# Fitting a minibinder to phosphoglycolate phosphatase

How can a small protein cover greasy side chains while satisfying the charges that surround them? That is the problem posed by this site on phosphoglycolate phosphatase from Verrucomicrobiota, where a helix rich in glutamate also exposes nonpolar surface, and nearby loops offer hydrogen bonds. The structures and binding effects described here, however believable, come from computation and have not been measured.

Target sequence: MTLLGFKSGWNGKESRAAALWPLRSGMDWTQVRHVIWDWNGTLLDDAWLCREIMNGQLRKRGLPTLRAERYEAIFDFPVEGYYRKVGFDWKKESFEEAGTEFIVEYEKRKTECRLQIGARELLQQVERAGCSQAVLSAYSHGSLEGFLGHFGVRGYFKSVAGSRNHYAEGKVEDGLRMLQELHVLPSETLLIGDTTHDAEVARAMGVGCVLIPCGHNSRDRLDRCGVEVVAGLGDLALDFLRRK

Starting binder, 71 residues: MSEKIKAIYDALKDMDGYYDDDYLERIMKRLIDAKENGDTKSVKKLVKLLSEFMSIQGKPDAAEILKEFMK

The predicted pose of the binder on its target:
């Protein structure tokens, strides 16, 4: 959603081999050597801003605004479907117009966001636990690098992959390339995100997955993914401390 | 005319990760069709938004080319 409003991720269909990954809830934390972080809604606290911008768009059109609960229940990829659910009328305007309007406002206001509470401390703890870290995001790659610099956290990440125009499948393809280039074992790799889409990406990559209900999707939706859901970043920090 | 179209396209493409190729082609088709049909008013809001986005992304020259082309 955030800034890939014009791209869809993986097609959402999983092979029988990929389905075996949903049973990684209970993953032995001592086997995790590599952590791949989602950005928007996971390390970055931006769901409130995304909702405010959408509500501004809805008000301009005389449409009902979203409370956080409804936003978290309906936000999904591809983002065009979400726009239709909230009442956009493609007879009155194009998705290109509505989507660009969102992007412009997000880029103007994005520095109003902060990292999720506890995110810096957790990045430090994961590093001290001996895990390498990377960022995999649907957000524009160049803008993502700038945003990581803005928060002074770029140095934690051995690799950063945001969205680029030349890749058909987006986040899954970027993630597969990341695994190959880093020479990391999927069986030792954990993807941490805040959406059902992150679970789909992890399945397609063959890596473990943990979801946190701190961003764009409700706890109820995340619980249906068949992967571990951890209540917050503080609970993840405890998991990494227990490794040794 | 084709030089201006190329400049607009290249600027949008260089804002990497925001528009995929299908989206870029839809945008360019709407702009070109509106220009060729003398109906640039139909895309006035889109032109304003794209020009603003180009400026935010450090491409003010392309933003001016777009505005002049769609005038």
């Amino acid at each position: 959603m955030t800034l890939l409003g014009f791209k869809s991720g993986w097609n959402g269909k999983e092979s029988r081999a990929a389905a075996l990954w949903p049973l990684r809830s209970g993953m032995d934390w001592t086997q995790v050597r590599h952590v791949i972080w989602d950005w928007n809604g996971t390390l970055l606290d931006d769901a409130w801003l995304c909702r405010e911008i959408m509500n501004g768009q809805l008000r301009k059109r005389g449409l009902p605004t979203l409370r956080a609960e409804r936003y978290e229940a309906i936000f999904d990829f591809p983002v065009e479907g979400y726009y239709r659910k909230v009442g956009f009328d493609w007879k009155k305007e194009s998705f290109e117009e509505a989507g660009t309007e969102f992007i412009v406002e997000y880029e103007k206001r994005k520095t109003e966001c902060r990292l999720q509470i506890g995110a810096r401390e957790l990045l430090q703890q994961v590093e001290r636990a001996g895990c390498s870290q990377a960022v995999l995001s649907a957000y524009s790659h160049g803008s993502l690098e700038g945003f990581l610099g803005h928060f002074g956290v770029r140095g934690y990440f051995k690799s950063v992959a945001g969205s680029r125009n030349h890749y058909a499948e987006g986040k899954v393809e970027d993630g597969l390339r990341m695994l190959q280039e880093l020479h990391v074992l999927p069986s030792e790799t954990l993807l941490i995100g805040d959406t059902t889409h992150d679970a789909e990406v992890a399945r397609a990559m063959g890596v473990g997955c943990v979801l946190i209900p701190c961003g764009h999707n409700s706890r109820d939706r995340l619980d249906r993914c068949g992967v571990e859901v951890v209540a917050g970043l503080g609970d993840l920090a405890l998991d990494f401390l227990r490794r040794k | 005319m084709s030089e201006k179209i190329k400049a607009i396209y290249d600027a949008l493409k260089d804002m990497d990760g925001y528009y995929d190729d299908d989206y870029l082609e839809r945008i360019m088709k709407r702009l070109i069709d509106a220009k060729e049909n003398g109906d640039t008013k139909s895309v006035k809001k889109l032109v304003k938004l794209l020009s603003e986005f180009m400026s935010i992304q450090g491409k003010p020259d392309a933003a001016e080319i777009l505005k002049e082309f769609m005038k």

Each round makes one or more replacements in the binder and compares the result with the current lead, the best design so far.

## Helices 2 and 3 along the acidic face

Q: What is the effect of phenylalanine in place of Tyr23, in binder helix 2?

A: Predicted binding is stronger, and this design becomes the current lead. The tyrosine lies against target Phe6, Phe95 and Glu96 and hydrogen-bonds to the backbone of the latter two. Phenylalanine gives up those bonds and Phe6 but still rests on Phe95 and Glu96. Perhaps the tyrosine's bonds do not repay the cost of stripping water from its hydroxyl.

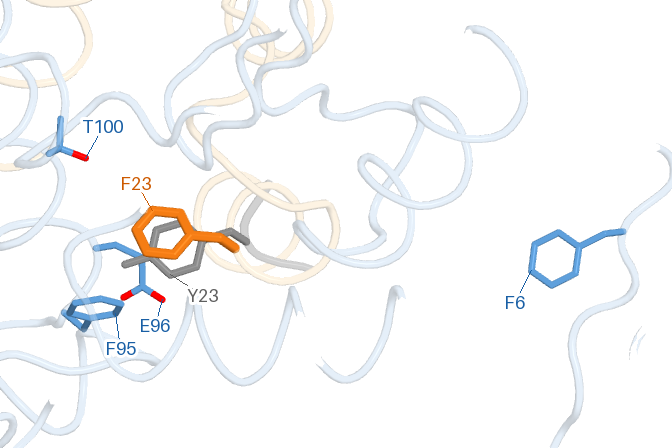
Phenylalanine in place of Tyr23 near target Phe6, Phe95, Glu96 and Thr100, with the old side chain gray, the new one orange and target residues blue. In every panel, a dashed line is a polar contact in that particular model; the description keeps to bonds found in a majority of the models.

Q: How does alanine in place of Leu49, in helix 3, compare?

A: Predicted affinity is about the same, so the current lead stands. Leucine spans target Glu97, Thr100 and Glu101, whereas alanine reaches only Thr100. Meanwhile binder Lys45 settles against Glu97, and binder Arg30 moves its salt bridge from Glu97 to Glu96. The leucine's extra bulk seems to add little, or its neighbours compensate.

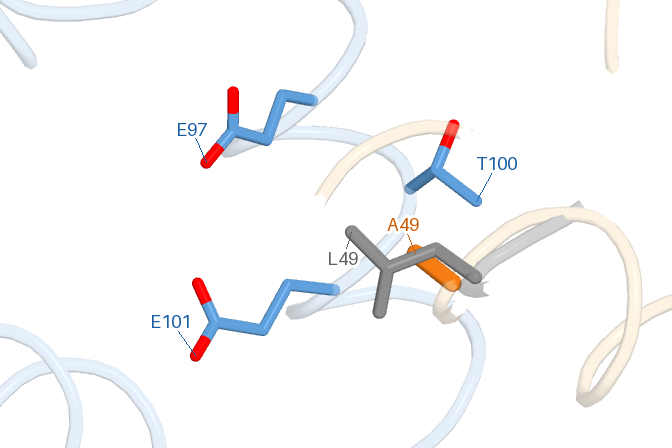
Alanine in place of Leu49, with target Glu97, Thr100 and Glu101.

Q: What follows from proline in place of Leu46, also in helix 3?

A: The variant ranks lower and is set aside. Leucine sits against target Glu97, which proline only grazes. Helix 2 loosens too, as binder Phe23 leaves target Phe95 and binder Ile27 leaves target Glu96. Proline lacks the amide hydrogen that helices rely on, so it may distort helix 3 and disturb its neighbour.

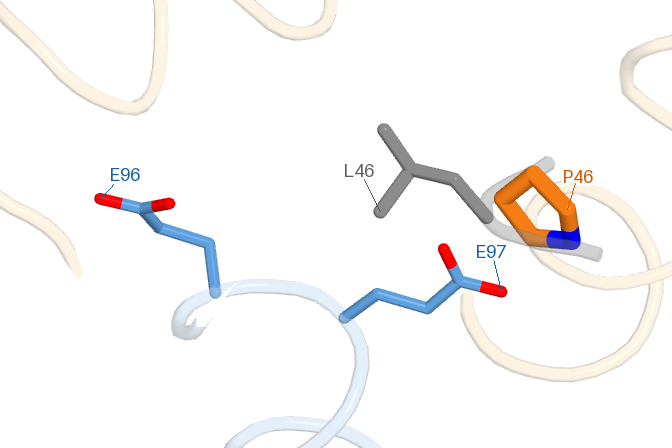
Proline in place of Leu46, with target Glu96 and Glu97.

Q: What does arginine in place of Ile27 do to helix 2?

A: Predicted binding is far weaker, and isoleucine stays. The isoleucine rests on target Glu96. Arginine forms no salt bridge there, instead hydrogen-bonding to target Thr100, and the binder shifts. Binder Lys13 and Asp16 lose their backbone hydrogen bonds to target Asn165 and Ser140. A long, charged side chain probably fits poorly in this space, even beside an acid.

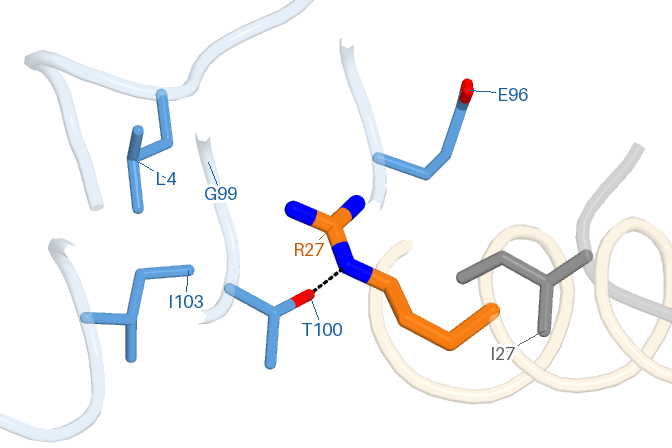
Arginine in place of Ile27, with target Glu96, Gly99, Thr100 and Ile103.

## Charged side chains on the binder's helices

Q: How does the binder fare with arginine in place of Lys13, in helix 1, and asparagine in place of Glu52, in helix 3?

A: The pair is predicted to diminish binding sharply and is dropped. Position 13 keeps its backbone hydrogen bond to target Asn165. Glu52 lies along target Val104 and Lys108 and forms a salt bridge with that lysine, while the shorter, neutral asparagine hardly reaches either. The lost charge pair is a likely cause, though neither replacement is tested alone.

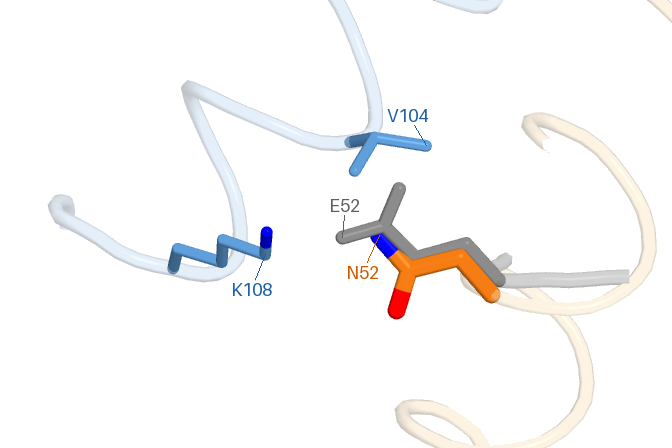
Asparagine in place of Glu52, with target Val104 and Lys108.

Q: What happens with serine in place of Arg30, in helix 2?

A: The ranking is essentially unchanged, and the current lead keeps its arginine. Arg30 hydrogen-bonds to target Ser94 and pairs with target Glu97, but serine makes no lasting contact. Binder Lys45 comes to lie against Glu97. The arginine's bonds may be worth little because water competes for them.

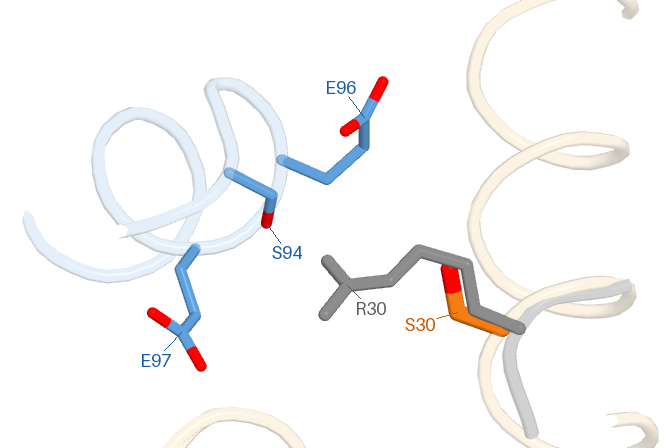
Serine in place of Arg30, with target Ser94, Glu96 and Glu97.

Q: And methionine in place of Arg26, one turn earlier?

A: Predicted affinity is much lower, so the replacement is discarded. Both side chains lie against target Glu96, but only arginine forms a salt bridge with it. With no other change in contacts, that charge pair appears to matter a great deal. Two arginines on one helix can differ widely in value.

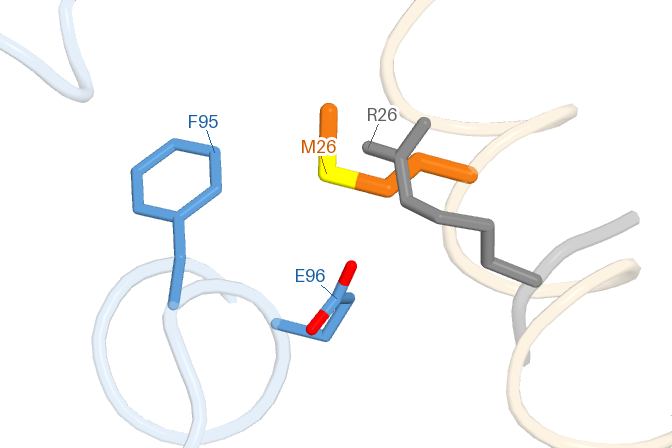
Methionine in place of Arg26, with target Phe95 and Glu96.

## The loop and its tyrosines

Q: What comes of alanine in place of Tyr19, in the loop between helices 1 and 2, together with methionine in place of Leu46, in helix 3?

A: This design ranks far lower and goes no further. Alanine preserves the backbone hydrogen bond to target Asn165 but loses the tyrosine's bond to target Thr100. Binder Asp16 also loses its bond to the backbone of Asn165. Methionine touches target Glu97 just as leucine does. The missing tyrosine is the likelier cause, but the two effects cannot be separated.

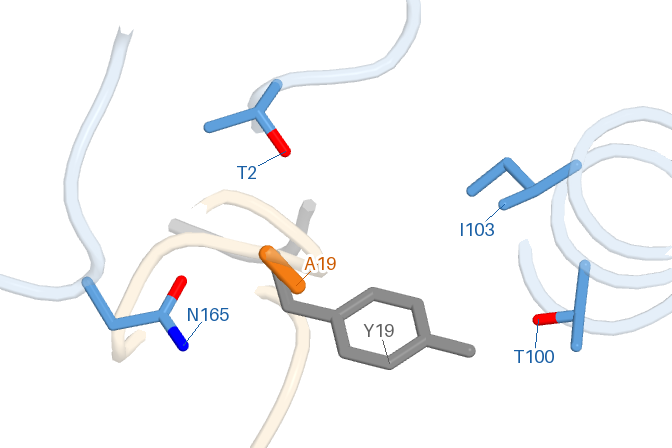
Alanine in place of Tyr19, with target Thr100, Ile103 and Asn165.

Q: What about glutamate in place of Tyr18, next door in the loop?

A: The replacement is predicted to diminish binding greatly and is not kept. Tyrosine lies against target Ile103, Glu107 and Ser140 and hydrogen-bonds to Glu107 and Ser143. Glutamate merely brushes Ser140. The binder moves, and its Lys13 and Asp16 lose their backbone bonds to the target. A negative charge near Glu107 may be unwelcome, and no new contacts make up for those lost.

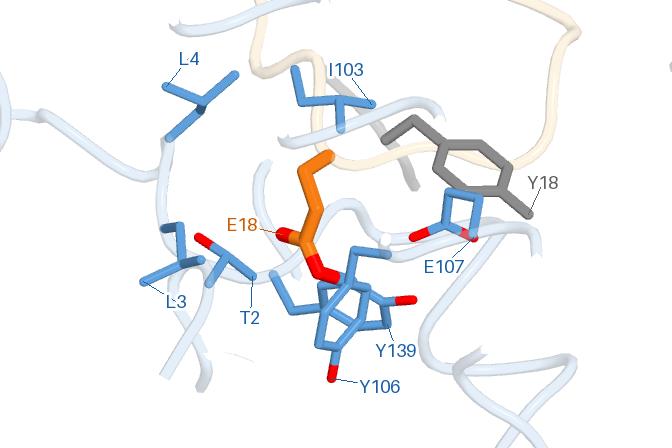
Glutamate in place of Tyr18, with the old binder laid onto the new pose near target Ile103, Tyr106, Glu107 and Tyr139.

## Across the faces of helices 2 and 3

Q: What results from lysine in place of Arg26, in helix 2, plus arginine in place of Leu49, in helix 3?

A: Predicted binding is weaker, and the current lead holds. Lysine touches target Glu96 but, despite its charge, does not reproduce the salt bridge. Arg49 gains one with target Glu101, yet it leaves Glu97 and Thr100 and approaches the positive target residues Lys60 and Arg61. The lost bridge, the repulsion or both could be responsible.

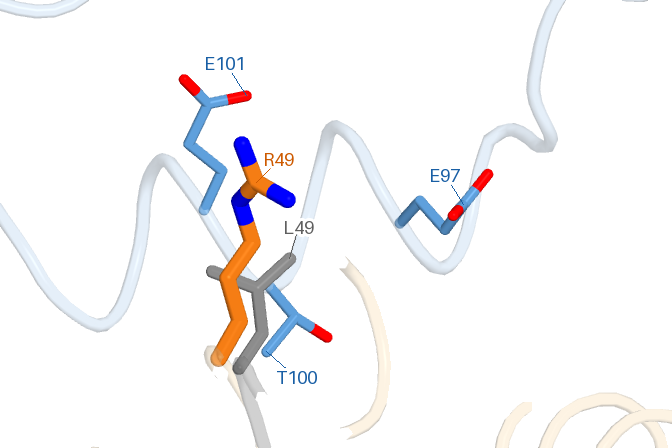
Arginine in place of Leu49, with target Glu97, Thr100 and Glu101.

Q: How does valine in place of Arg30 work out in helix 2?

A: It ranks much lower and is left behind. Valine trades the arginine's bonds to target Ser94 and Glu97 for contact with Glu96. Binder Phe23 also leaves target Phe95, and binder Lys13 loses its bond to target Asn165. Since serine is tolerated here, losing arginine is unlikely to be the explanation. Valine's branched, nonpolar side chain may suit the helix poorly or crowd Glu96.

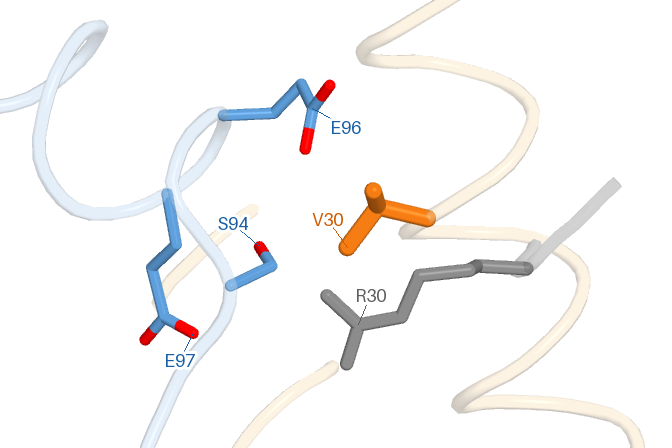
Valine in place of Arg30, with target Ser94, Glu96 and Glu97.

Q: What is the outcome of glutamate in place of Asp33, in helix 2, with tyrosine in place of Phe53, in helix 3?

A: Predicted affinity is far lower, and neither is adopted. Position 33 has no persistent target contact with either acid. Tyrosine covers target Ile103 and Val104 as phenylalanine does, but binder Lys13 and Asp16 lose their backbone bonds to target Asn165 and Ser140. An unpaired hydroxyl on this nonpolar patch could be costly, although the pairing leaves the cause uncertain.

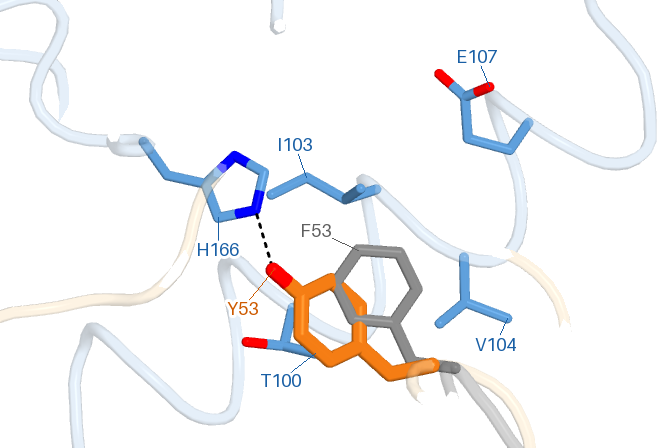
Tyrosine in place of Phe53, with target Thr100, Ile103, Val104 and Glu107.

Q: How does lysine in place of Leu49 play out in helix 3?

A: Predicted binding is much weaker, so leucine remains. Lysine keeps contact with target Thr100 and Glu101 but leaves Glu97 and forms no salt bridge. Binder Arg30 loses its bonds to target Ser94 and Glu97 and turns to Glu96. Alanine prompts the same switch without penalty, which points instead to the cost of an unpaired positive charge at position 49.

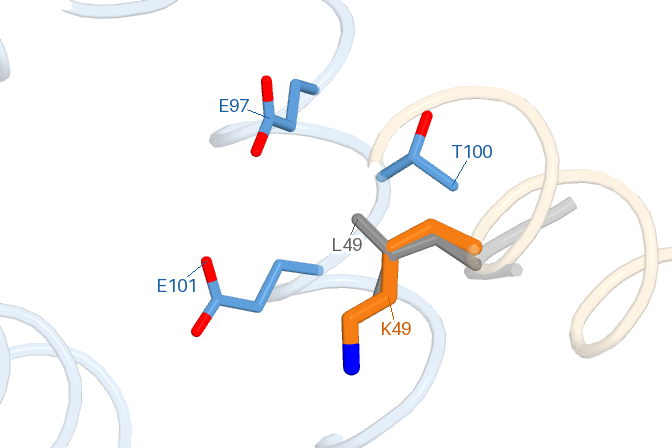
Lysine in place of Leu49, with target Glu97, Thr100 and Glu101.

Q: What does serine in place of Phe23 do in helix 2?

A: Predicted affinity holds roughly level, and the current lead retains phenylalanine. Serine gives up the ring's contact with target Phe95 but still touches Glu96 and hydrogen-bonds to it, while binder Phe53 gains contact with target Thr100. A ring thus seems optional here. The starting tyrosine's drawback may be where it holds its hydroxyl.

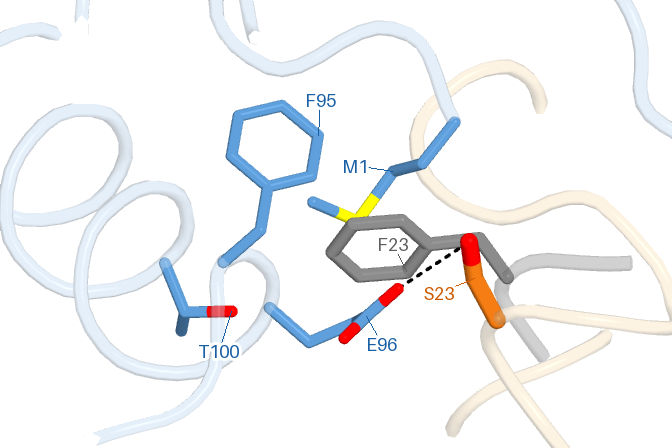
Serine in place of Phe23, with target Phe95, Glu96 and Thr100.

## The loop and the start of helix 2

Q: What is the effect of glutamine in place of Tyr18, in the loop, with lysine in place of Leu24, in helix 2?

A: Together they are predicted to boost binding, and this design becomes the current lead. The binder shifts, and position 18 leaves target Ile103, Glu107, Ser140 and Ser143. Glutamine hydrogen-bonds to target Asn40, lies against Phe77 and Ala138, and forms a backbone-to-backbone bond with Ala138. Lys24 reaches target Asn165, whereas leucine has no stable contact.

Binder Lys13 and Asp16 lose their backbone bonds, but binder Asp14 takes over at target Ser140, and binder Tyr9 and Lys13 settle against Asn165. Unlike glutamate, glutamine is neutral and can donate hydrogen bonds, which may suit the new niche. Still, neither replacement can take the credit alone.

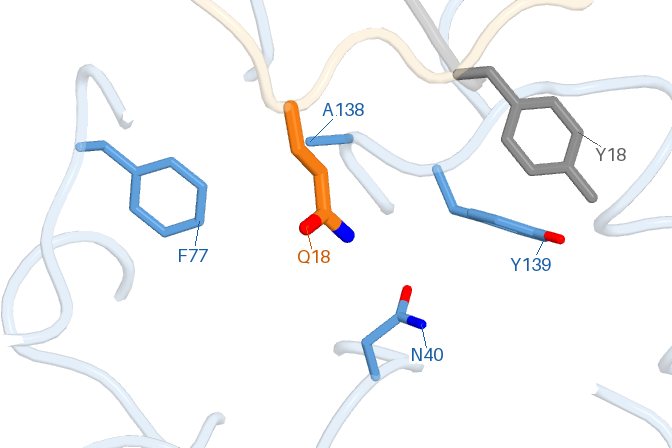
Glutamine in place of Tyr18, with the old binder laid onto the new pose near target Asn40, Phe77, Ala138 and Tyr139.

Q: What follows from tryptophan in place of Met15 and glycine in place of Asp22, both in the loop?

A: The variant ranks far lower and is not carried forward. In the current lead, Met15 rests on target Ile103 and Asp22 has no regular target contact. The variant cannot be placed on the target with confidence, so its contacts offer no explanation. Tryptophan may be too bulky, or glycine may leave the loop too flexible.

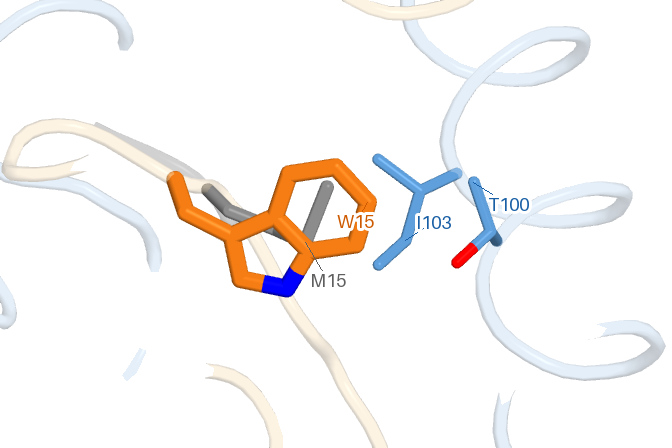
Tryptophan in place of Met15, with the variant laid onto the earlier design's pose near target Thr100 and Ile103.

## The whole interface

The best design carries glutamine in place of Tyr18, phenylalanine in place of Tyr23 and lysine in place of Leu24. Its predicted binding is far stronger than that of the starting binder, and its interface is modelled with confidence.

Final binder: MSEKIKAIYDALKDMDGQYDDDFKERIMKRLIDAKENGDTKSVKKLVKLLSEFMSIQGKPDAAEILKEFMK

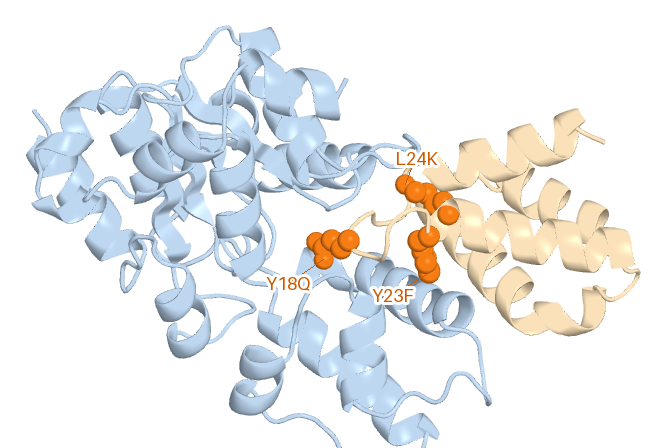
The whole final complex, with the target pale blue, the binder pale orange and side chains that differ from the start as orange spheres.

## What this target wants from a binder

The predictions favor nonpolar cover for target Phe95, Ile103 and their neighbours. In the final pose, binder Met15, Tyr19, Phe23 and Phe53 all meet Ile103, and Tyr19 also reaches target Val79 and hydrogen-bonds to Tyr83. They also favor neutral, polar glutamine at binder position 18, beside target Asn40 and Ala138, in company with lysine at 24.

Charges are favored where they find a partner. Binder Arg26 pairs with target Glu96, and in the final pose with Glu80 too. Binder Glu52 pairs with target Lys108, though the evidence for its value comes from a double replacement. Binder positions 27 and 46 do well with isoleucine and leucine. Serine is tolerated at 23 and 30, and alanine at 49, although these were tested only in the earlier pose.

The predictions argue against glutamate at binder position 18, arginine at 27, valine at 30, proline at 46, a positive charge at 49 and loss of the salt bridge at 26. Even on this acidic face, a positive side chain appears to help only where it can reach an acid without disturbing the fit.